# Fitting an antibody to a helical face of a Txe/YoeB toxin

A surface that mixes aromatic and aliphatic side chains with charged ones poses a chemical problem: a binder must cover the nonpolar parts without stranding polar groups away from water. The target here, a Txe/YoeB family addiction module toxin from Lactobacillus, presents such a surface on its helices and a short connecting loop. The binder is an antibody Fv, with heavy chain (HC) and light chain (LC) each numbered sequentially.

Target sequence: MDLIWTDRAWNEYLTWYSKGESKIVKRINKLIEDIKRHPYTGIGRPEGMQKDSQHRWARRVTHSDRLVYCIEDHRLVIYSCMTHYEGFKNDK

Starting antibody: VH: QVQLVESGPEMRKPGESLKISCKTSGYTFTKYLIAWVRQLPGKGLQWMGIIVPGTGMKRYHPSVQGHVTMSTDSSLTTAYLQWSSLKASDTGIYYCARVSFKQPGFGVFDSWGQGTLVTVSS VL: DIQLTQSPDSLAVSLGERATINCKSSQSLFDSTYQKNELAWYQHKSGQPPKLLFFWASTRASGVSDRFSGSGSGTDFTLTIDNLQAEDVALYYCQHNDSSSSNFGQGTKLEIK

Predicted complex (target, then binder):
């Protein structure tokens, strides 16, 4: 399965990397590999995003950060991996 | 073709300021990190820090934290390293390098600038 | 914080012979998610920028002669240069680069005996 990063997602990943957050970087890596094996079940409390016309899903990176992704034509697309909103009190 | 072209050699006295540049071409500037690496006289390669060109987020090696500043200009696809007050111990060769990820989380320096010689003496 | 120690600090090897450079890390460099060791090797010739030789400890970068080989796993890694040529005179560095830090070994100077 091919891995595709949006510009936002890639910049957020590089930001985690540059901050020295190695546990977070490795967590994201594990989530991505788990998604490739079973896209909608597994680690990180997979959850479908409500009201999303692109049928995106989320997995938990930290208490307040999510890996947002979609499976399209055997490609895994990563849309974001760092939230700019207060926790997930704000429903999607 | 990926290229990193650094600014030319610099001679300064202690206490003077300096800003050196690393002009990039042949790739999308905001997709890769830029690292700075120095070689002081008689020493090996020492990583100084990394910068994310898209966000400006950066992290310094403790030995240079507070002494140097890294920055970028995305419109010029250029990275910068600057000192507000040089020391004689800053004499050395300064390289910029592109960080390329071979897998998520494992970066290698696959393209390097030619190096900028900085000489600081009275 | 991961420390890399190379041995020897310098060596002299006759033309056509084998050079062996070791790199030891203070912690395992094995990544269990990808099943690969996160170690790179660089060649640094005088007056030139460093050049990437290997990544994942043993994967040769593009344009690197097959006289070079990288091996090892976990904490112990080796760069081997067979049939040594005059053009191989350089400093050699191992590197670990992850999100927490980027560390080079102290370098190994290779000369022709």
């Amino acid at each position: 399965m091919d891995l595709i990063w949006t510009d936002r997602a890639w910049n957020e990943y590089l930001t985690w990397y540059s901050k020295g957050e190695s546990k977070i970087v490795k967590r994201i890596n594990k989530l991505i590999e788990d998604i490739k094996r079973h896209p909608y079940t597994g680690i990180g409390r997979p959850e479908g995003m409500q009201k999303d016309s692109q049928h995106r899903w989320a997995r938990r990176v930290t208490h307040s950060d999510r890996l947002v992704y979609c499976i399209e034509d055997h490609r895994l697309v990563i849309y974001s991996c760092m939230t700019h909103y207060e926790g997930f009190k704000n429903d999607k | 073709q990926v290229q990193l072209v650094e600014s030319g050699p610099e001679m300064r006295k202690p206490g003077e300021s300096l800003k050196i540049s690393c002009k990039t071409s042949g790739y999308t500037f905001t997709k890769y990190l830029i690292a700075w690496v120095r070689q002081l006289p008689g020493k090996g390669l020492q990583w100084m820090g990394i910068i994310v060109p898209g966000t400006g987020m950066k992290r310094y090696h403790p030995s240079v934290q507070g002494h140097v500043t890294m920055s970028t200009d995305s419109s010029l696809t250029t990275a910068y390293l600057q000192w507000s007050s040089l020391k004689a111990s800053d004499t050395g060769i300064y390289y910029c390098a592109r960080v390329s990820f071979k897998q998520p989380g494992f970066g290698v320096f696959d393209s390097w600038g030619q190096g900028t010689l900085v000489t600081v003496s009275s | 914080d991961i420390q890399l120690t190379q041995s020897p600090d310098s060596l002299a090897v006759s033309l056509g012979e084998r050079a062996t450079i070791n790199c030891k890390s203070s912690q395992s460099l094995f990544d269990s998610t990808y099943q690969k060791n996160e170690l790179a090797w660089y060649q640094h010739k005088s007056g030139q920028p460093p050049k990437l030789l290997f990544f994942w400890a043993s994967t040769r970068a593009s344009g690197v002669s097959d006289r070079f080989s990288g091996s090892g796993s976990g904490t112990d890694f080796t760069l081997t240069i067979d049939n040594l040529q005059a053009e191989d005179v350089a400093l050699y560095y191992c590197q670990h680069n992850d999100s927490s830090s980027s560390n080079f070994g102290q370098g190994t100077k290779l000369e022709i005996k």

All structures are modelled, and every gain, loss or neutral outcome is a computed estimate, not a measurement.

Antibody residues carry HC or LC, and unprefixed residues belong to the target. Initially, the HC loops cover W10, L14 and Y17, while the LC loops reach the G20 loop, K26 and E33. Each trial is compared with the baseline, the best design up to that point.

## HC F101->R + LC N97->L

What follows from placing arginine in CDR-H3 and leucine in CDR-L3? Together, the edits are predicted to destabilize the complex.

HC F101 lies against W10, L14 and Y17, whereas arginine keeps only W10, and HC F106 comes into contact with W10, Y13 and L14. Leucine cannot make the hydrogen bond from LC N97 to Y17. A charged side chain plausibly suits this nonpolar patch poorly, but the trial cannot divide the blame.

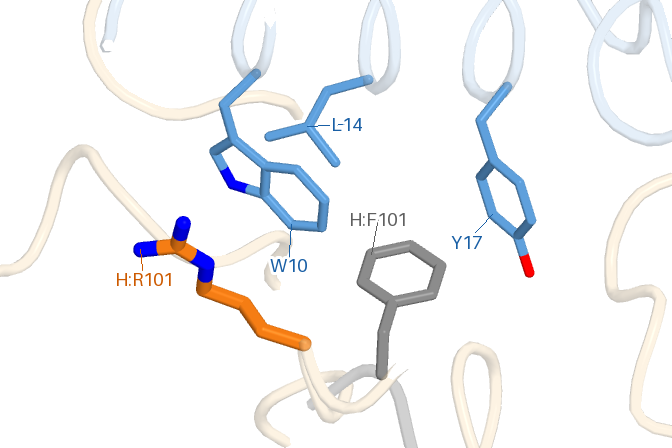
HC F101->R is shown with target W10, L14 and Y17, with the old side chain gray, the new one orange and target residues blue. Here and below, any dashes link polar atoms that lie close in one sampled model; the description keeps to bonds found in a majority of the models.

## LC E38->L

How does leucine compare with glutamate at this CDR-L1 position? It is inferior by the score.

LC E38 forms a salt bridge with K26, while leucine finds no lasting partner. The bridge from LC D31 to K26 also disappears, as does the hydrogen bond from LC S99 to the S22 backbone. Losing charge complementarity around the lysine is the likely cost.

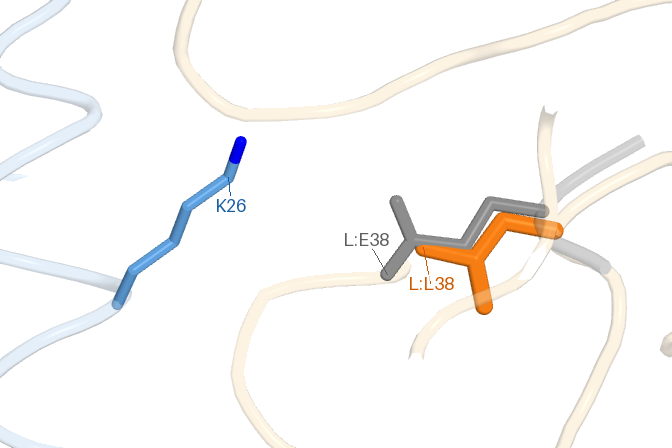
LC E38->L is shown with target K26.

## LC T33->K

What does lysine do in place of this CDR-L1 threonine? The predicted effect is strongly negative.

LC T33 rests against E33, so a lysine might seem poised to form a salt bridge. Instead it makes no stable contact, and the antibody adopts a different pose. The contacts do not reveal why, but a nearby opposite charge evidently does not guarantee a pairing.

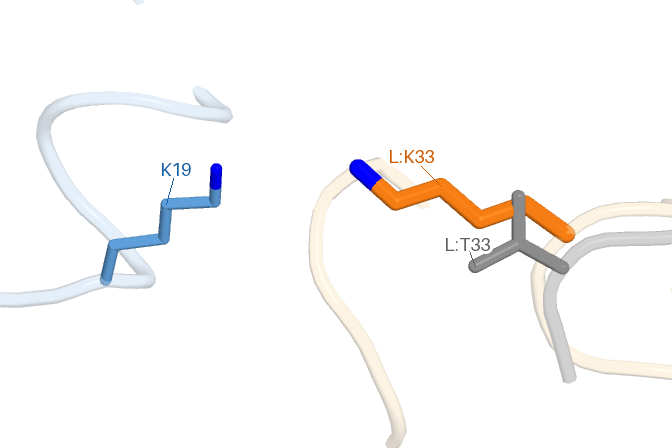
LC T33->K is shown with target K19, with the old binder laid onto the new pose.

## LC D98->Y

How does the design respond to tyrosine in CDR-L3? The result is a predicted loss.

LC D98 only grazes Y17. Tyrosine reaches S22 and K26, and HC R59 gains a hydrogen bond to the K19 backbone. However, neighboring LC S99 loses its contact with Y17 and its hydrogen bond to the S22 backbone. The bulky ring may disturb the loop more than its new contacts repay.

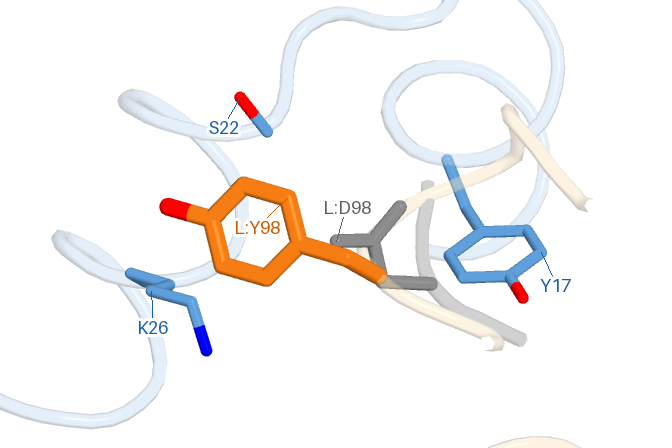
LC D98->Y is shown with target Y17, S22 and K26.

## HC R59->G + LC S99->V

What happens with glycine in CDR-H2 and valine in CDR-L3? This pair brings a large predicted loss.

In the baseline, HC R59 hydrogen-bonds to the S18 backbone and touches G20. LC S99 nestles among Y17, G20, S22 and V25, bonding to the backbones of G20 and S22. The variant has no reliable placement, so its contacts are unknown. Removing polar side chains from both sides of the target's loop may undo an anchor, although neither edit is tested alone.

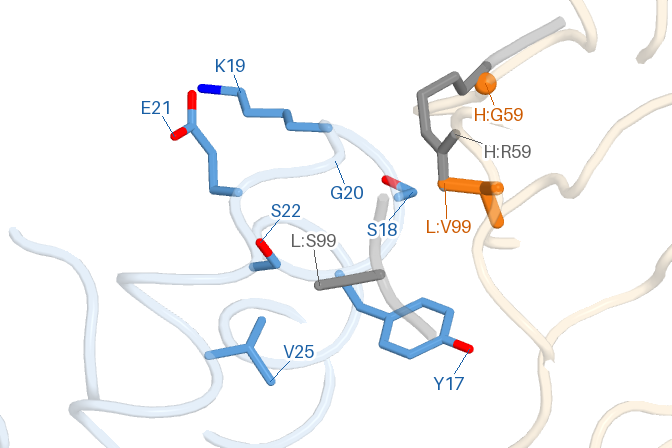
HC R59->G + LC S99->V is shown with target Y17 through S22 and V25, with the variant laid onto the earlier pose.

## LC D98->K

What is the effect of reversing this CDR-L3 charge? The edit is predicted to destabilize the complex severely.

The aspartate has only a glancing contact with Y17, yet with lysine the antibody cannot be placed with any certainty. A long, positive side chain might crowd the loop or repel nearby K26, but without a dependable structure this remains conjecture.

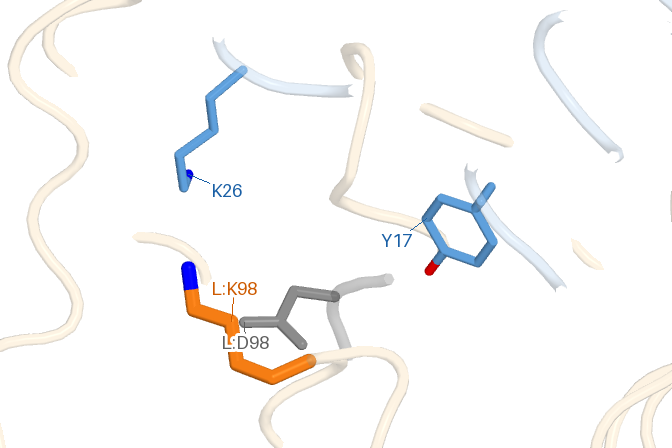
LC D98->K is shown with target Y17 and K26, with the variant laid onto the earlier pose.

## LC S102->P

How does proline fare at this CDR-L3 position? It is predicted to stabilize the complex, and the variant becomes the baseline.

Neither serine nor proline holds a contact with the target, and the only addition is HC R59 touching K19. The contacts do little to explain the gain. Proline restricts backbone motion, so it may favor a useful loop shape.

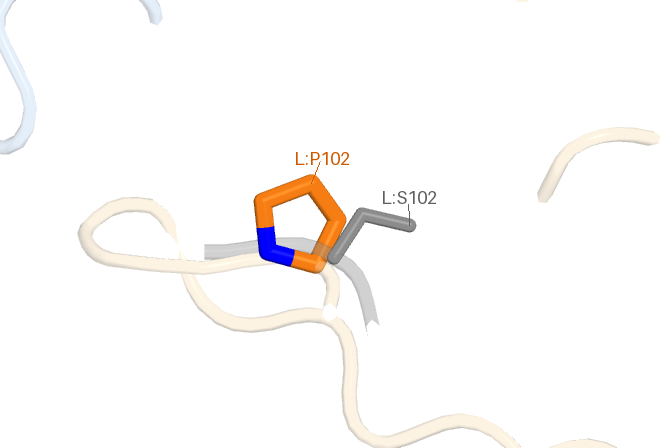
LC S102->P is shown, with no target residue close enough to draw.

## LC E38->L on the new baseline

What does this CDR-L1 edit do with LC P102 present? The predicted effect is negative again.

Leucine forfeits the salt bridge to K26, and LC S99 again loses its hydrogen bond to the S22 backbone. This time LC D98 pairs with K26, without rescuing the design. The position of the acid seems to matter as well as its charge.

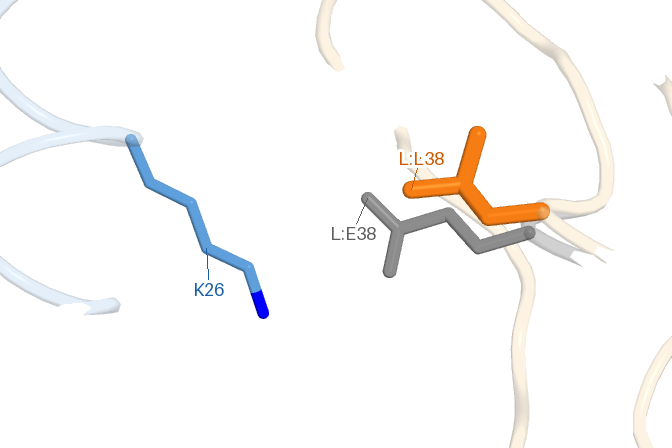
LC E38->L is shown with target K26.

## HC M57->V + HC G107->P

What comes of valine in CDR-H2 and proline in CDR-H3? The combination is superior by the score, and both edits carry forward.

Valine preserves the methionine's contacts with T15 and K19, and its backbone gains a hydrogen bond to S18. HC G107 merely brushes Y17, whereas proline settles against it. Both new residues are compact and less flexible, and proline supplies nonpolar surface for the tyrosine. Either or both could account for the gain.

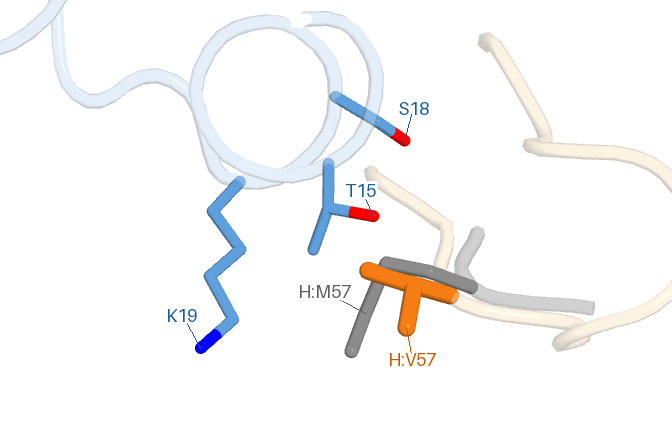
HC M57->V is shown with target T15, S18 and K19.

## LC D98->S

How does serine compare with aspartate here in CDR-L3? The predicted effect is neutral, so the baseline stands.

Aspartate skims Y17 and S22, and serine skims S22 and K26. LC S100 picks up G20, while LC S99 loses Y17, G20 and its hydrogen bond to the S22 backbone. That bond therefore cannot alone explain the earlier losses. Alongside tyrosine and lysine, serine suggests that this position needs a small side chain more than a negative one.

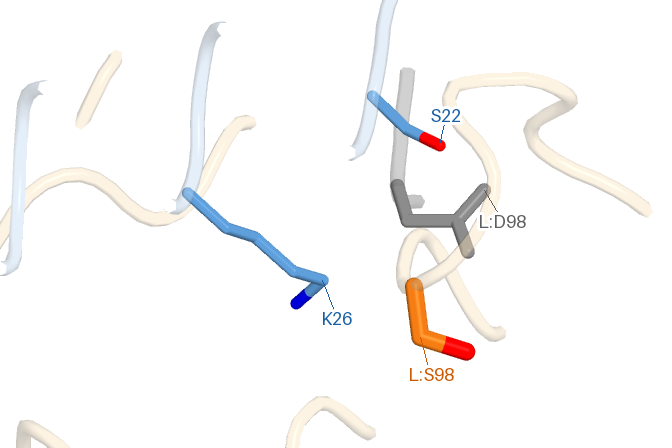
LC D98->S is shown with target S22 and K26.

## LC N97->R

What does arginine do at this CDR-L3 position? It gives neither a predicted gain nor a loss, and is not kept.

The asparagine's hydrogen bond to Y17 gives way to a faint contact, and LC S99 loses G20. The bond appears dispensable here. This casts more suspicion on HC F101->R in the first trial, although leucine at LC 97 is never tested separately.

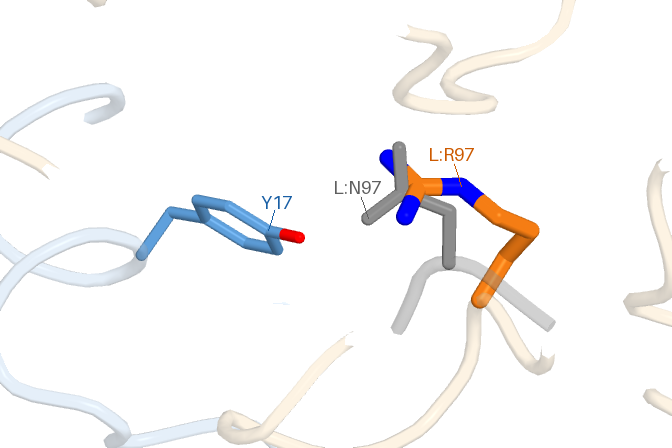
LC N97->R is shown with target Y17.

## HC I50->L

How do these two isomers compare in CDR-H2? They are about level by the score, and isoleucine stays.

Each sits against Y17. The ring seems content with aliphatic surface of this size, whichever way it branches.

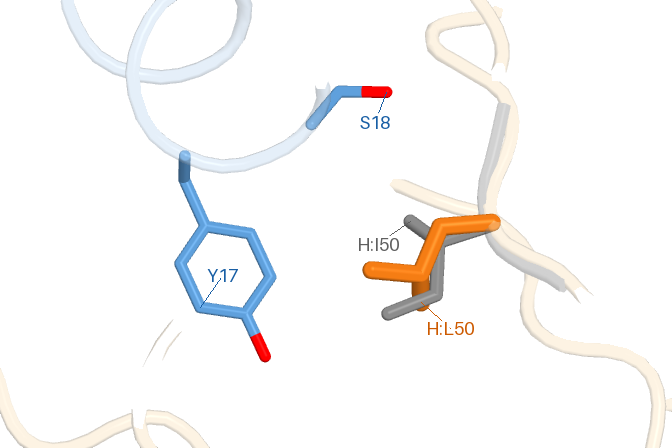
HC I50->L is shown with target Y17 and S18.

## HC K31->Q

What follows when glutamine replaces this CDR-H1 lysine? Predicted stability is essentially unchanged, and the edit is set aside.

Both residues hydrogen-bond to W10 through their own backbone, and glutamine also leans against it. A main-chain bond can survive a side-chain swap, which may explain the tolerance.

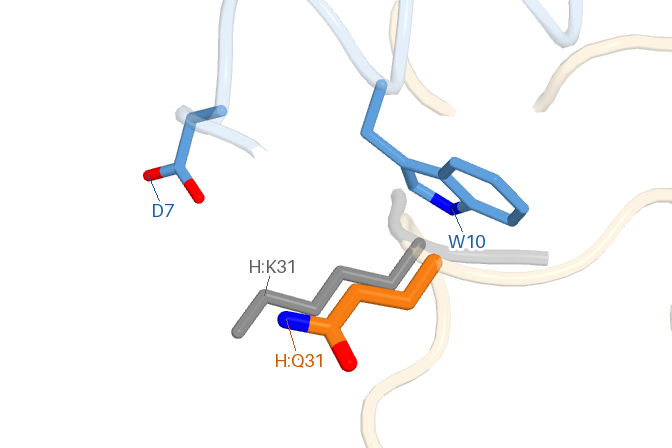
HC K31->Q is shown with target D7 and W10.

## HC V52->Q

How does glutamine fare in place of this CDR-H2 valine? It yields a predicted gain and joins the baseline.

In the preceding baseline, valine only just reaches N11, L14, T15 and S18. Glutamine lies along L14 and T15 and hydrogen-bonds to T15 and the N11 backbone. HC V57 meanwhile trades its hydrogen bond to S18 for a packing contact. Glutamine probably suits this mixed surface because its methylene groups cover nonpolar atoms while its amide reaches polar ones.

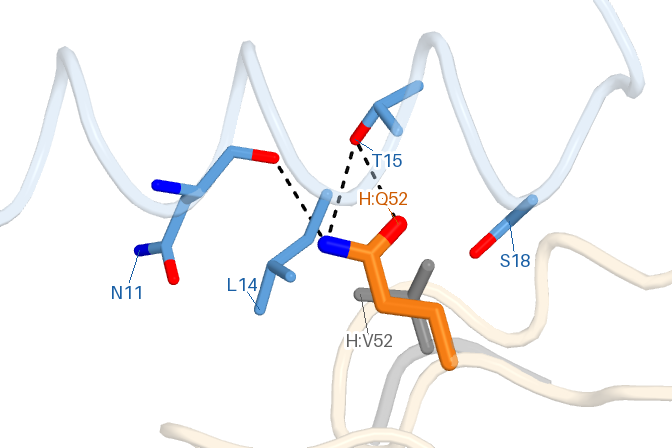
HC V52->Q is shown with target N11, L14, T15 and S18.

## HC K31->N

What is the effect of asparagine at this CDR-H1 position? The variant roughly ties with the baseline by the score and is not adopted.

In this baseline the lysine forms a salt bridge with D7. Asparagine gives that up, keeps the backbone hydrogen bond to W10 and adds packing there, while HC V57 loses T15. As with glutamine, the positive charge appears optional.

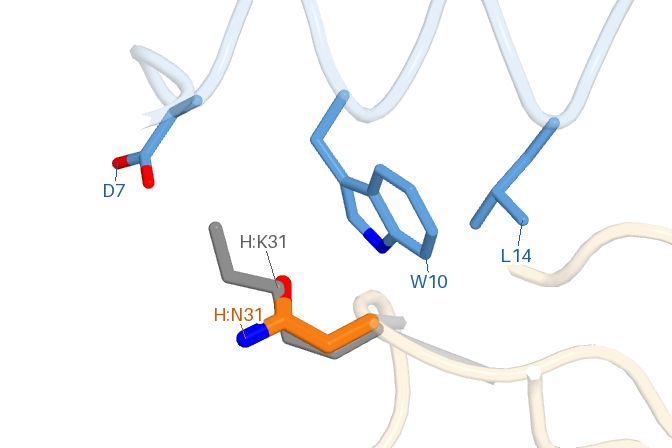
HC K31->N is shown with target D7, W10 and L14.

## HC K31->H + HC L33->F

What happens when histidine and phenylalanine enter CDR-H1 together? The variant is far inferior by the score.

Histidine hydrogen-bonds to D7 in place of the salt bridge, touches W10 and retains the backbone bond to it. Phenylalanine keeps the leucine's contacts with L14 and Y17 and adds S18, while HC V57 loses T15. These changes do not explain so large a loss. Since HC 31 tolerates other edits, crowding by phenylalanine is a reasonable suspicion, though unproven.

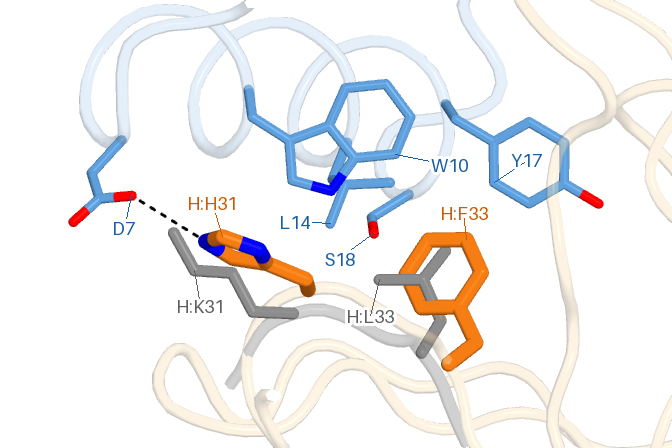
HC K31->H + HC L33->F is shown with target D7, W10, L14, Y17 and S18.

## HC T55->S + HC G105->P

What results from serine in CDR-H2 and proline in CDR-H3? The predicted effect is about nil, and neither edit is retained.

HC T55 has a marginal contact with T15, which serine lacks. HC G105 grazes Y13, whereas proline meets N29. Both edits may be unimportant, or their effects may cancel.

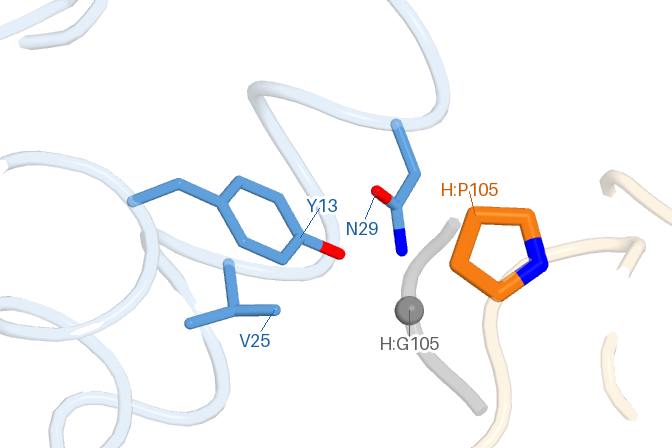
HC G105->P is shown with target Y13, V25 and N29.

## What the target wants

The best design carries HC V52->Q + HC M57->V + HC G107->P + LC S102->P. It is far superior to the start by the score, and its interface is modelled with confidence.

Final antibody: VH: QVQLVESGPEMRKPGESLKISCKTSGYTFTKYLIAWVRQLPGKGLQWMGIIQPGTGVKRYHPSVQGHVTMSTDSSLTTAYLQWSSLKASDTGIYYCARVSFKQPGFPVFDSWGQGTLVTVSS VL: DIQLTQSPDSLAVSLGERATINCKSSQSLFDSTYQKNELAWYQHKSGQPPKLLFFWASTRASGVSDRFSGSGSGTDFTLTIDNLQAEDVALYYCQHNDSSSPNFGQGTKLEIK

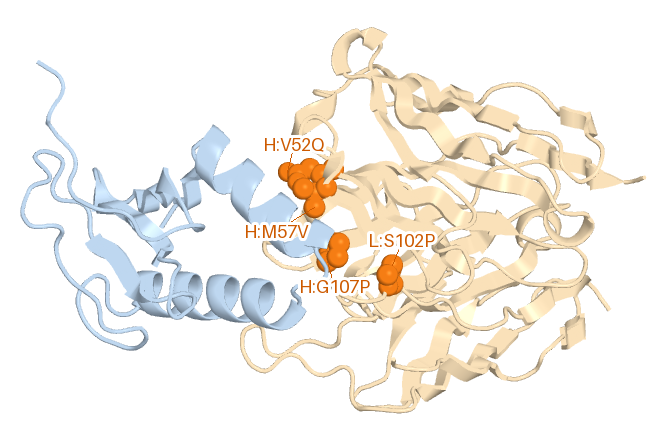
The final complex is shown with the target pale blue, the binder pale orange and side chains that differ from the start as orange spheres.

The predictions favor nonpolar cover for W10, Y13, L14 and Y17, supplied by HC F101, HC L33, isoleucine or leucine at HC 50, and HC P107. Beside this patch, they favor glutamine at HC 52 to bond with N11 and T15, with HC V57 against T15, S18 and K19.

Around the G20 loop, they favor keeping HC R59 and LC S99 as polar partners for the target's backbone, although these are tested only together. K26 is best served by LC E38, accompanied by LC D31. Threonine is preferred to lysine at LC 33, and proline at LC 102 helps without touching the target. HC 31 and LC 97 accept the polar single edits tried.

The predictions argue against removing the acid at LC 38 or placing a large side chain, especially lysine, at LC 98. Arginine at HC 101 and phenylalanine at HC 33 also warrant caution, though each appears only within a losing pair.